# A nanobody at the helix end of ribosomal protein eS24

The surface this nanobody covers runs from the end of a helix, through a short loop, and onto neighbouring strands. It belongs to the small ribosomal subunit protein eS24 of Candidatus Bathyarchaeota. All structures here are computed, and every gain, loss or tie is an estimate rather than a measurement.

Target sequence: MKITVISTKDNPLLGRREIDFEIQHPSTPRRVDVRKEMAAQMGVDVEKVYIVKLETKTGSHRTLGRAHIYDTVERALLVEREHIVERNKLPEEEEG

Starting nanobody: EVQLVESGGGLVQAGGSLRLSCVASGIIAPSNPLAWYRQPPGNERDWVATINGDRTYYADSVKGRFTVSRDNAKNTLYLQMNSLEPEDTATYYCWDVDRNIWGQGTLVTVSS

Modelled complex:
């Protein structure tokens, strides 16, 4: 998948960076895969990255999204809403 | 204040290689992520590669062809580009992820 960063905004009050992005993808991206790709692009631990919005246009290979990247995992768990944290849980499986 | 300056761009035939450099005017800690992005003519900036300490990350379109590295003693980020294709034509930028600072860019043109 190809994530294009549209804008970034630092939010020092909440200890996070807020990123608007676009994805070009042959199939609808899974949230966990977007989380991992965003972490790779930003060079940060995946536990600090939270995908808060993913909207795929019907009949297109494009998805618009927003992510919050926290300074620390502790800050993320304190600040981010519980349902967003839950949706961003990493799978504990290996694909063979 | 850190400034980033890219160099090494130019015209190259398809299948060729180039090495880009990005020199920082100040000290950048090894744990500070540095990235390469590219902007094809008339398009948005696309992620290419990121390095943080010993870890490297690549876009699917460049895996196996491009290698990102850094020389911390020289405050320099490198991008080795092999097996270049016309679709790699773009202005290449380095990015200090934590400071949100971009270089001026260096143009790479790949002819068929």
């Amino acid at each position: 998948m190809k994530i294009t960063v549209i804008s970034t905004k630092d939010n020092p009050l909440l200890g996070r960076r807020e990123i608007d992005f676009e994805i070009q993808h042959p199939s609808t991206p899974r949230r966990v895969d977007v989380r991992k790709e965003m972490a790779a692009q930003m060079g940060v631990d995946v536990e600090k990255v939270y995908i808060v919005k993913l909207e795929t246009k019907t009949g297109s290979h494009r998805t618009l999204g927003r992510a919050h990247i926290y300074d620390t995992v502790e800050r993320a768990l304190l600040v981010e809403r519980e349902h967003i944290v839950e949706r961003n849980k990493l799978p504990e499986e290996e694909e063979g | 204040e850190v400034q980033l300056v890219e160099s090494g761009g130019g015209l190259v035939q398809a299948g060729g290689s180039l090495r880009l450099s990005c020199v920082a005017s100040g000290i950048i800690a090894p744990s500070n992520p540095l990235a390469w992005y590219r902007q094809p003519p008339g398009n948005e900036r696309d992620w290419v590669a990121t390095i943080n300490g010993d870890r490297t990350y690549y876009a699917d379109s460049v895996k196996g062809r491009f290698t990102v590295s850094r020389d911390n003693a020289k405050n320099t980020l490198y991008l080795q580009m092999n097996s270049l294709e016309p679709e790699d034509t773009a202005t290449y930028y380095c990015w200090d992820v934590d400071r949100n600072i971009w270089g001026q860019g260096t143009l790479v043109t790949v002819s068929s």

Numbering is sequential along each chain, not by an antibody scheme. At the outset, the binder's CDR1, CDR2 and framework residue Trp47 meet target Ala40, Gln41 and Gly43, around the helix end. CDR3 reaches target Met42, Arg17 and Thr8, while framework Glu44 and Asp46 rest on target Thr4 and Lys2. Each variant is made from the running best, initially this design, and compared with it.

## The CDR2 and CDR3 loops

The tyrosine 57 to methionine variant shows reduced predicted binding. In CDR2, Tyr57 packs against target Ala40, whereas the variant cannot be placed on the target with confidence. Methionine is hydrophobic but flexible, and may cover a small alanine less well than a flat ring does.

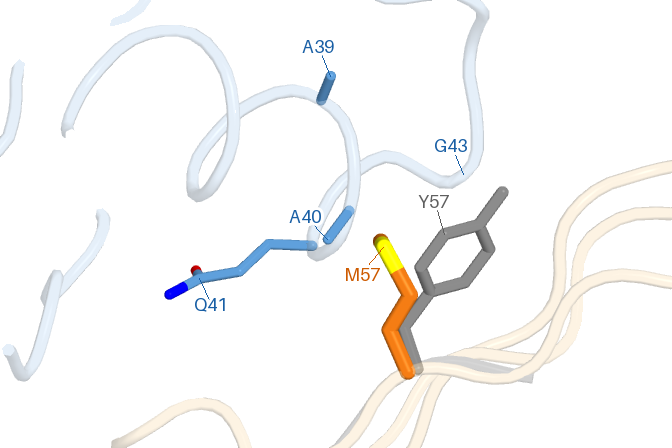
Tyrosine 57 to methionine, laid onto the earlier pose near target Ala40 and Gly43, with the old side chain gray, the new one orange and the target's residues blue. Each close-up shows one of several predicted models, with close polar atoms joined by dashes; a bond that most other predictions lack is treated as absent in the text.

Changing aspartate 54 to arginine and aspartate 98 to tyrosine yields a binder predicted to grip less firmly. Asp54, in CDR2, has no stable target contact, while the backbone of Asp98, in CDR3, hydrogen-bonds to target Arg17. Removing an acid near that arginine could be costly, but the new pose is uncertain and neither substitution is isolated.

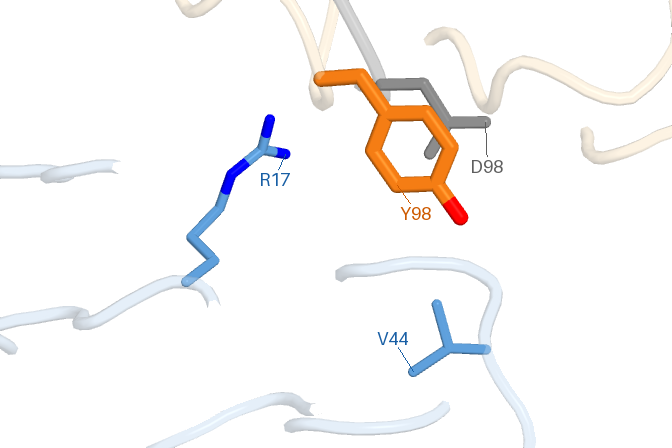
Aspartate 98 to tyrosine, with target Arg17 and Val44.

Introducing tyrosine 57 to arginine and arginine 99 to leucine decreases the predicted affinity. The pair replaces the ring on target Ala40 and a CDR3 residue that only grazes target Arg17. No reliable pose emerges, though losing the ring is a plausible cause.

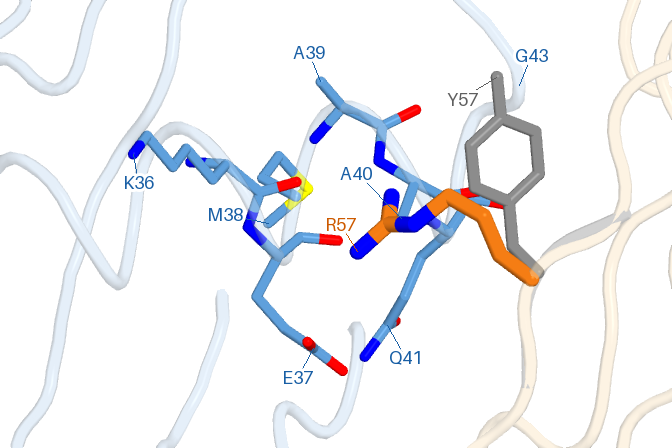
Tyrosine 57 to arginine, overlaid on the earlier pose near target Lys36, Glu37 and Ala40.

The binder with arginine 99 to lysine roughly matches the running best in predicted binding, and is not kept. Its pose is uncertain, but preserving the charge at a position that hardly meets target Arg17 would be expected to change little.

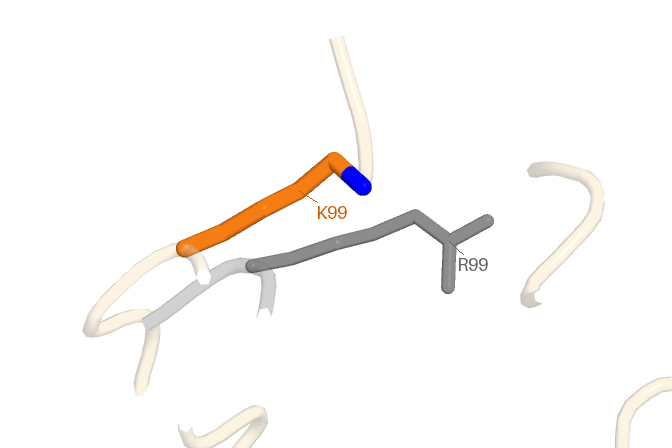
Arginine 99 to lysine, with no target residue near enough to draw.

## Around the helix end

The tyrosine 57 to leucine variant shows weaker computed binding, with no dependable placement on the target. Leucine, like methionine, offers a nonpolar surface, so hydrophobicity alone seems insufficient to replace tyrosine against target Ala40.

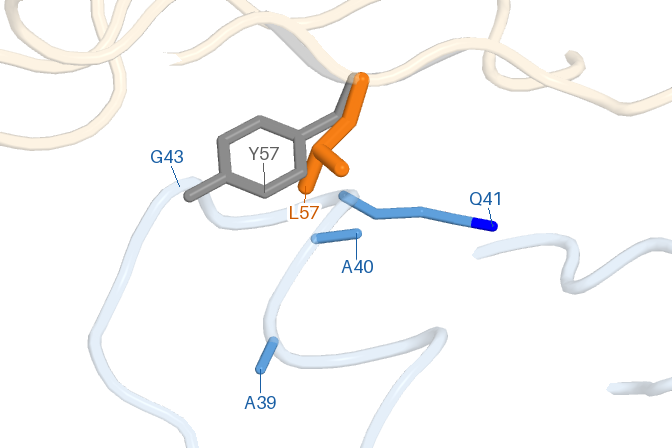
Tyrosine 57 to leucine, overlaid on the earlier pose near target Ala40 and Gly43.

Changing threonine 50 to isoleucine yields a binder expected to hold the target less firmly. Thr50, in CDR2, packs on target Gln41 and hydrogen-bonds to its backbone. Isoleucine keeps the branched shape but has no hydroxyl. The variant's pose is unresolved, so the loss of that bond is an inferred explanation.

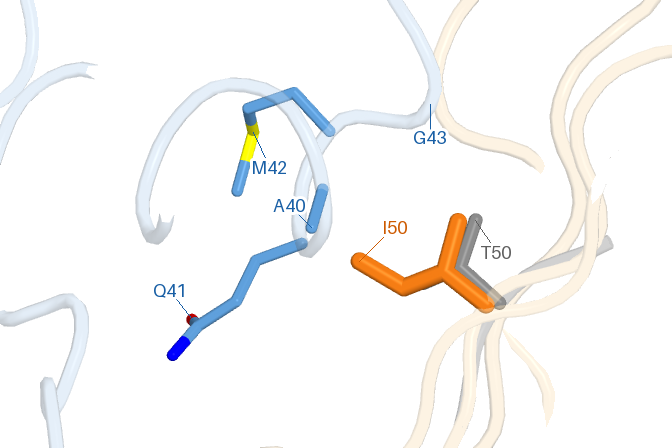
Threonine 50 to isoleucine, overlaid on the earlier pose near target Gln41 and Met42.

Introducing valine 97 to aspartate and asparagine 100 to serine lowers the modelled affinity. In CDR3, Val97 packs on target Met42 and bonds through its backbone to Arg17, while Asn100 hydrogen-bonds to target Thr8. A carboxylate is a poor partner for methionine, and serine may be too short, but without a settled pose the effects cannot be separated.

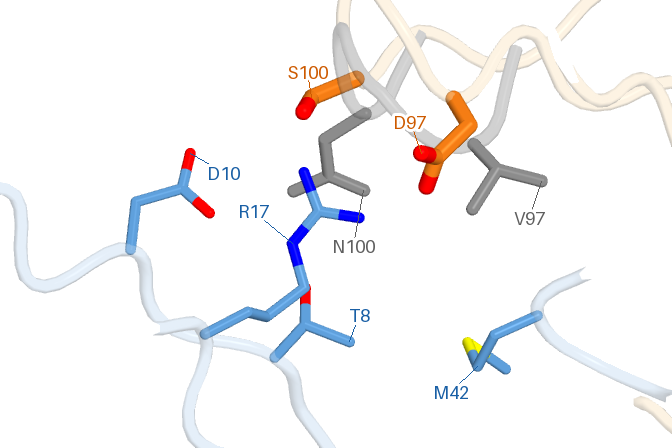
Valine 97 to aspartate and asparagine 100 to serine, overlaid on the earlier pose near target Thr8, Arg17 and Met42.

The binder with tyrosine 57 to glutamate is predicted to underperform the running best, and its position on the target is unclear. The methyl group of target Ala40 offers nothing to a charge, which probably makes glutamate a poor substitute for the ring.

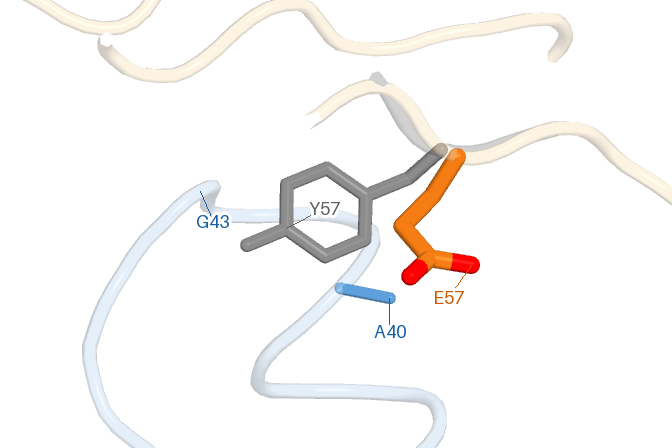
Tyrosine 57 to glutamate, overlaid on the earlier pose near target Ala40 and Gly43.

The variant combining proline 33 to alanine with tyrosine 57 to arginine shows reduced predicted binding. Pro33, in CDR1, lies against target Gly43, so both residues replaced are rings that pack near the helix end. No trustworthy pose results, and the proline's own contribution remains unknown. The starting design is still the running best.

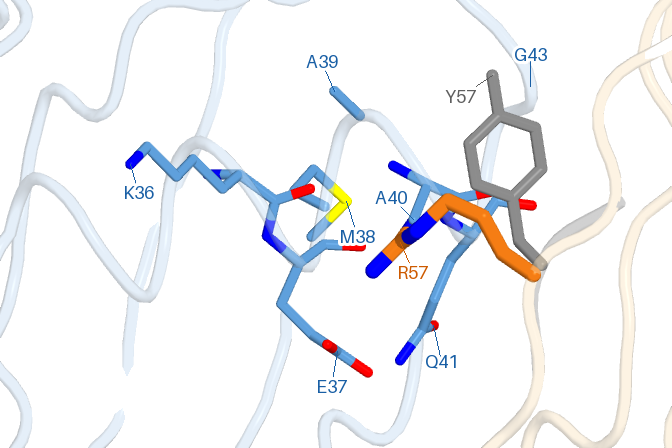
Tyrosine 57 to arginine, overlaid on the earlier pose near target Glu37, Ala40 and Gly43.

## The CDR2 turn and the patch around target Met42

Changing aspartate 54 to arginine and arginine 55 to lysine yields a binder predicted to grip more firmly. Neither original CDR2 residue holds a steady contact, nor does Arg54, but Lys55 forms a salt bridge with target Asp45. Elsewhere, binder Glu44 loses its packing on target Thr4. The bridge and the more positive loop may both help, although neither substitution is tested alone. Both are carried forward.

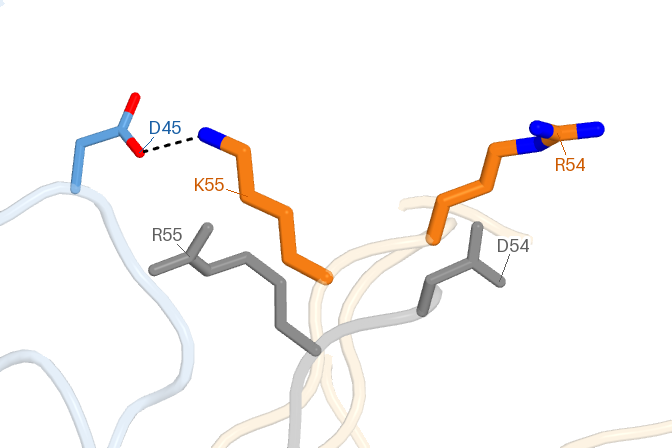
Arginine 55 to lysine and aspartate 54 to arginine, with target Asp45.

Introducing valine 97 to tyrosine greatly increases the predicted affinity. Tyr97 retains valine's backbone hydrogen bond to target Arg17 and its packing on Met42, and now also packs on Arg17 and Val44. Binder Asn100 gains packing on Arg17, while binder Tyr37 loses a hydrogen bond to target Gln41. The broad ring appears to span a patch that valine only partly covers, and aromatic rings pair well with both methionine and arginine. This variant becomes the running best.

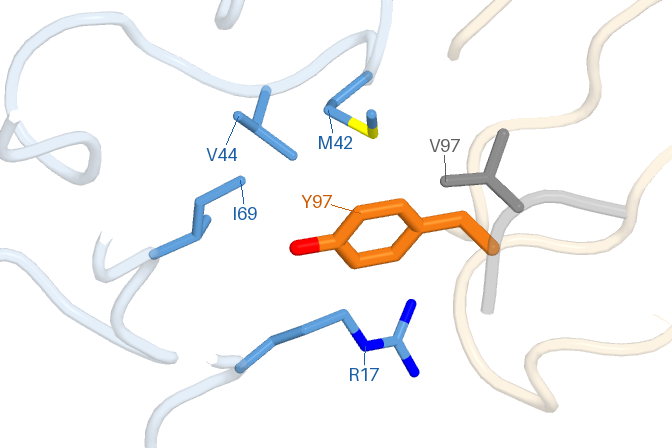
Valine 97 to tyrosine, with target Arg17, Met42, Val44 and Ile69.

The binder with threonine 50 to asparagine and tyrosine 97 to aspartate falls far below the running best in predicted binding, and has no well-defined pose. Asparagine may not reproduce threonine's bond to the backbone of target Gln41. Aspartate could in principle pair with target Arg17, but offers little surface for Met42 and Val44. Either substitution could contribute.

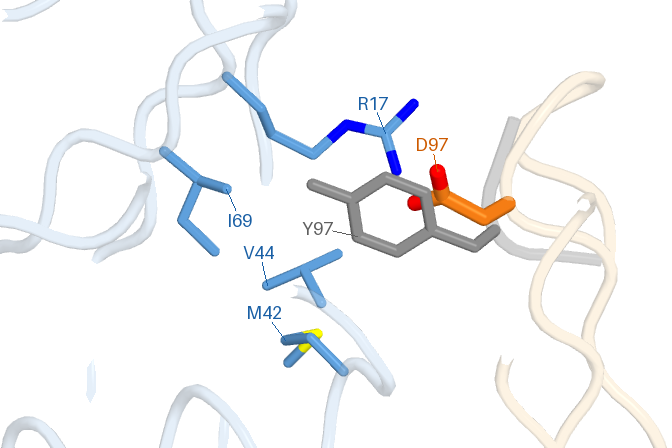
Tyrosine 97 to aspartate, overlaid on the earlier pose near target Arg17, Met42 and Val44.

The variant with tyrosine 57 to asparagine and tyrosine 97 to arginine shows sharply reduced computed binding. Tyr57 by now covers target Ala40 and Gly43, whereas Asn57 reaches only Ala40. Arg97 keeps the backbone bond to target Arg17 and the packing on Met42, and adds a hydrogen bond to the Met42 backbone. However, it no longer packs on Val44 or Arg17, and it brings a like charge close to Arg17. Binder Asn100 also loses its packing on that arginine. Repulsion and reduced coverage together probably outweigh the added bond.

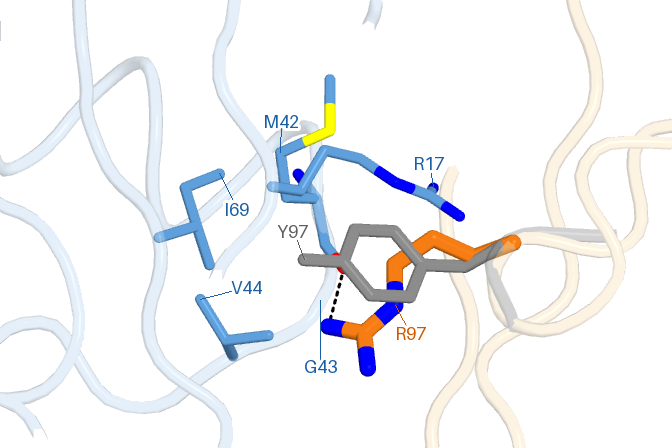
Tyrosine 97 to arginine, with target Arg17, Met42, Gly43 and Val44.

Changing glycine 53 to aspartate yields a binder expected to grip more firmly, and it becomes the running best. Neither residue makes a lasting contact with the target, so the contacts do not explain the gain. An effect on the shape of CDR2 is possible, since aspartate is less flexible than glycine.

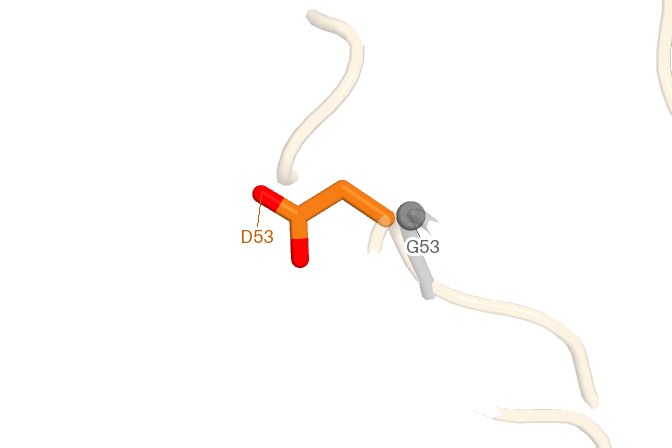
Glycine 53 to aspartate, with no target residue near enough to draw.

## The Ala40 face and the Arg17 strand

Introducing tyrosine 57 to arginine and asparagine 100 to leucine greatly decreases the predicted affinity. Tyr57 covers target Ala40 and Gly43, and Asn100 now packs on target Thr8 and Arg17. The variant cannot be positioned reliably. It puts a charge against a nonpolar surface and a nonpolar group between polar residues, and either could be unfavorable.

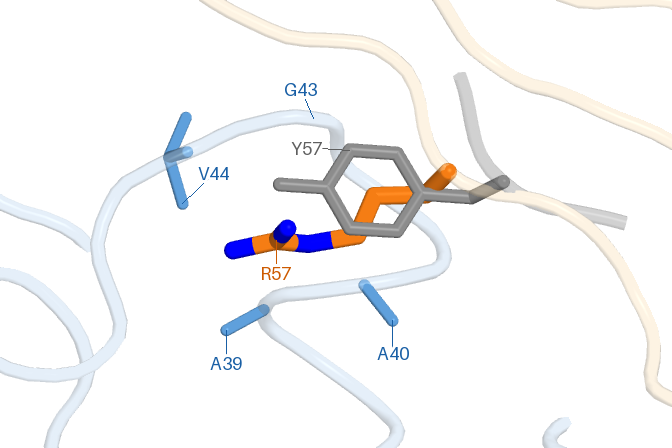
Tyrosine 57 to arginine, with target Ala39, Ala40, Gly43 and Val44.

The binder with tyrosine 57 to lysine and asparagine 100 to threonine is predicted to underperform the running best by a wide margin. The same contacts are at stake, and the pose is again uncertain. Threonine keeps position 100 polar, but the missing ring at 57 prevents any judgment of its own effect.

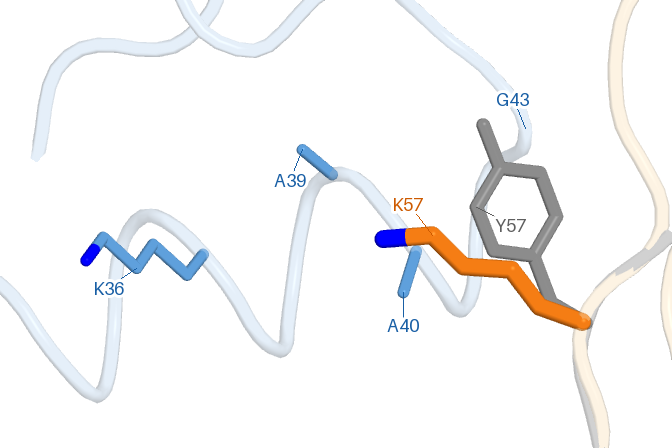
Tyrosine 57 to lysine, overlaid on the earlier pose near target Lys36, Ala40 and Gly43.

The tyrosine 97 to phenylalanine variant shows reduced predicted binding. Phe97 keeps the backbone bond to target Arg17 and the packing on Met42 and Val44, but trades packing on Arg17 for contact with Ile69. Only the hydroxyl differs, and it may help keep the ring against the arginine, although no hydrogen bond from that group is evident.

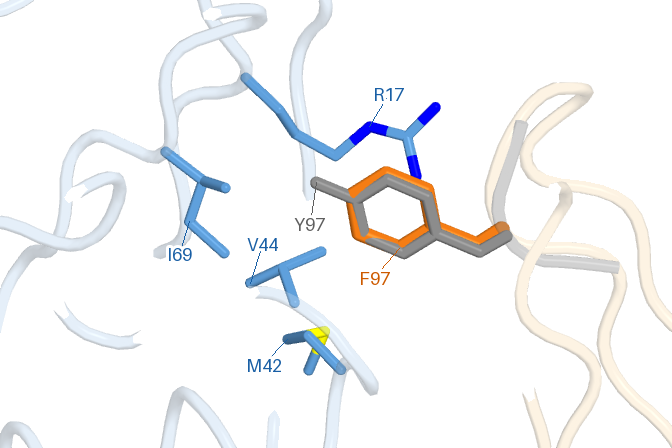
Tyrosine 97 to phenylalanine, with target Arg17, Met42, Val44 and Ile69.

Changing tryptophan 95 to phenylalanine and asparagine 100 to tyrosine yields a binder predicted to grip far less firmly. In CDR3, Trp95 packs on target Met42, and a smaller ring may leave a gap there. Tyrosine may also crowd the space that Asn100 occupies by target Thr8 and Arg17. With no credible pose, both explanations remain tentative.

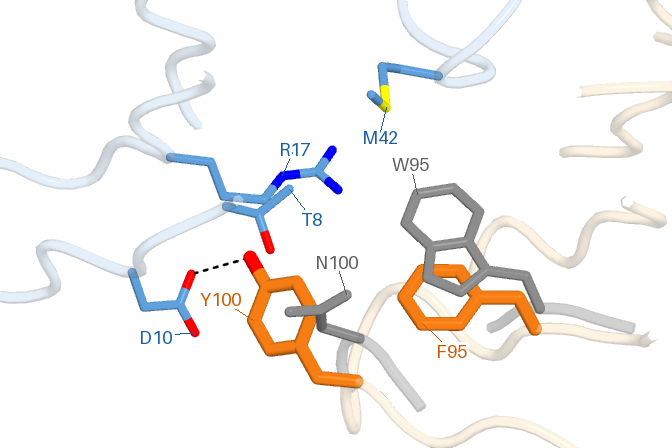
Asparagine 100 to tyrosine and tryptophan 95 to phenylalanine, with target Thr8, Asp10, Arg17 and Met42.

## What the surface asks of a binder

The best design overall carries Asp53, Arg54, Lys55 and Tyr97. It is predicted to bind far better than the starting nanobody, and its interface is modelled with confidence.

Final nanobody: EVQLVESGGGLVQAGGSLRLSCVASGIIAPSNPLAWYRQPPGNERDWVATINDRKTYYADSVKGRFTVSRDNAKNTLYLQMNSLEPEDTATYYCWDYDRNIWGQGTLVTVSS

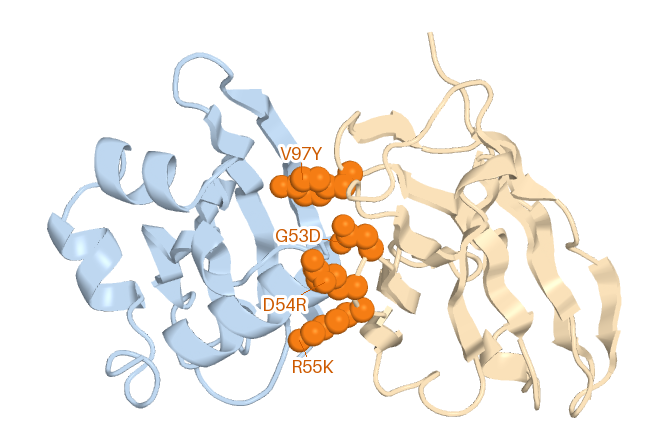
The final complex, with the target pale blue, the binder pale orange and the side chains that differ from the start as orange spheres.

The predictions favor broad aromatic side chains on both sides of the helix end. Tyrosine at binder position 97 gives the largest gain, covering target Arg17, Met42 and Val44, and is preferred to both valine and phenylalanine. Tyr57 covers target Ala40 and Gly43, and every variant replacing it fares worse, though no other aromatic is tried there. Thr50 appears to need its hydroxyl, suitably placed for the backbone of target Gln41.

Binder Trp95 on target Met42, Pro33 on Gly43, and Asp98 and Asn100 by Arg17 are reasonable to keep, although each is changed only alongside another substitution. Also present in the final interface, but untested, are binder Trp47 on target Ala40 and Gln41, Asn52 bonded to the Gly43 backbone, and the Asp46 salt bridge to Lys2. Binder Glu44 again packs on target Thr4, close to the like charge of Glu22.

The CDR2 turn at positions 53 to 55 accepts charged residues with predicted gains, but the Lys55 salt bridge is not among the final design's steady contacts, so its role is uncertain. The predictions argue against a charge of either sign at position 97, aliphatic or charged side chains at 57, and isoleucine at 50.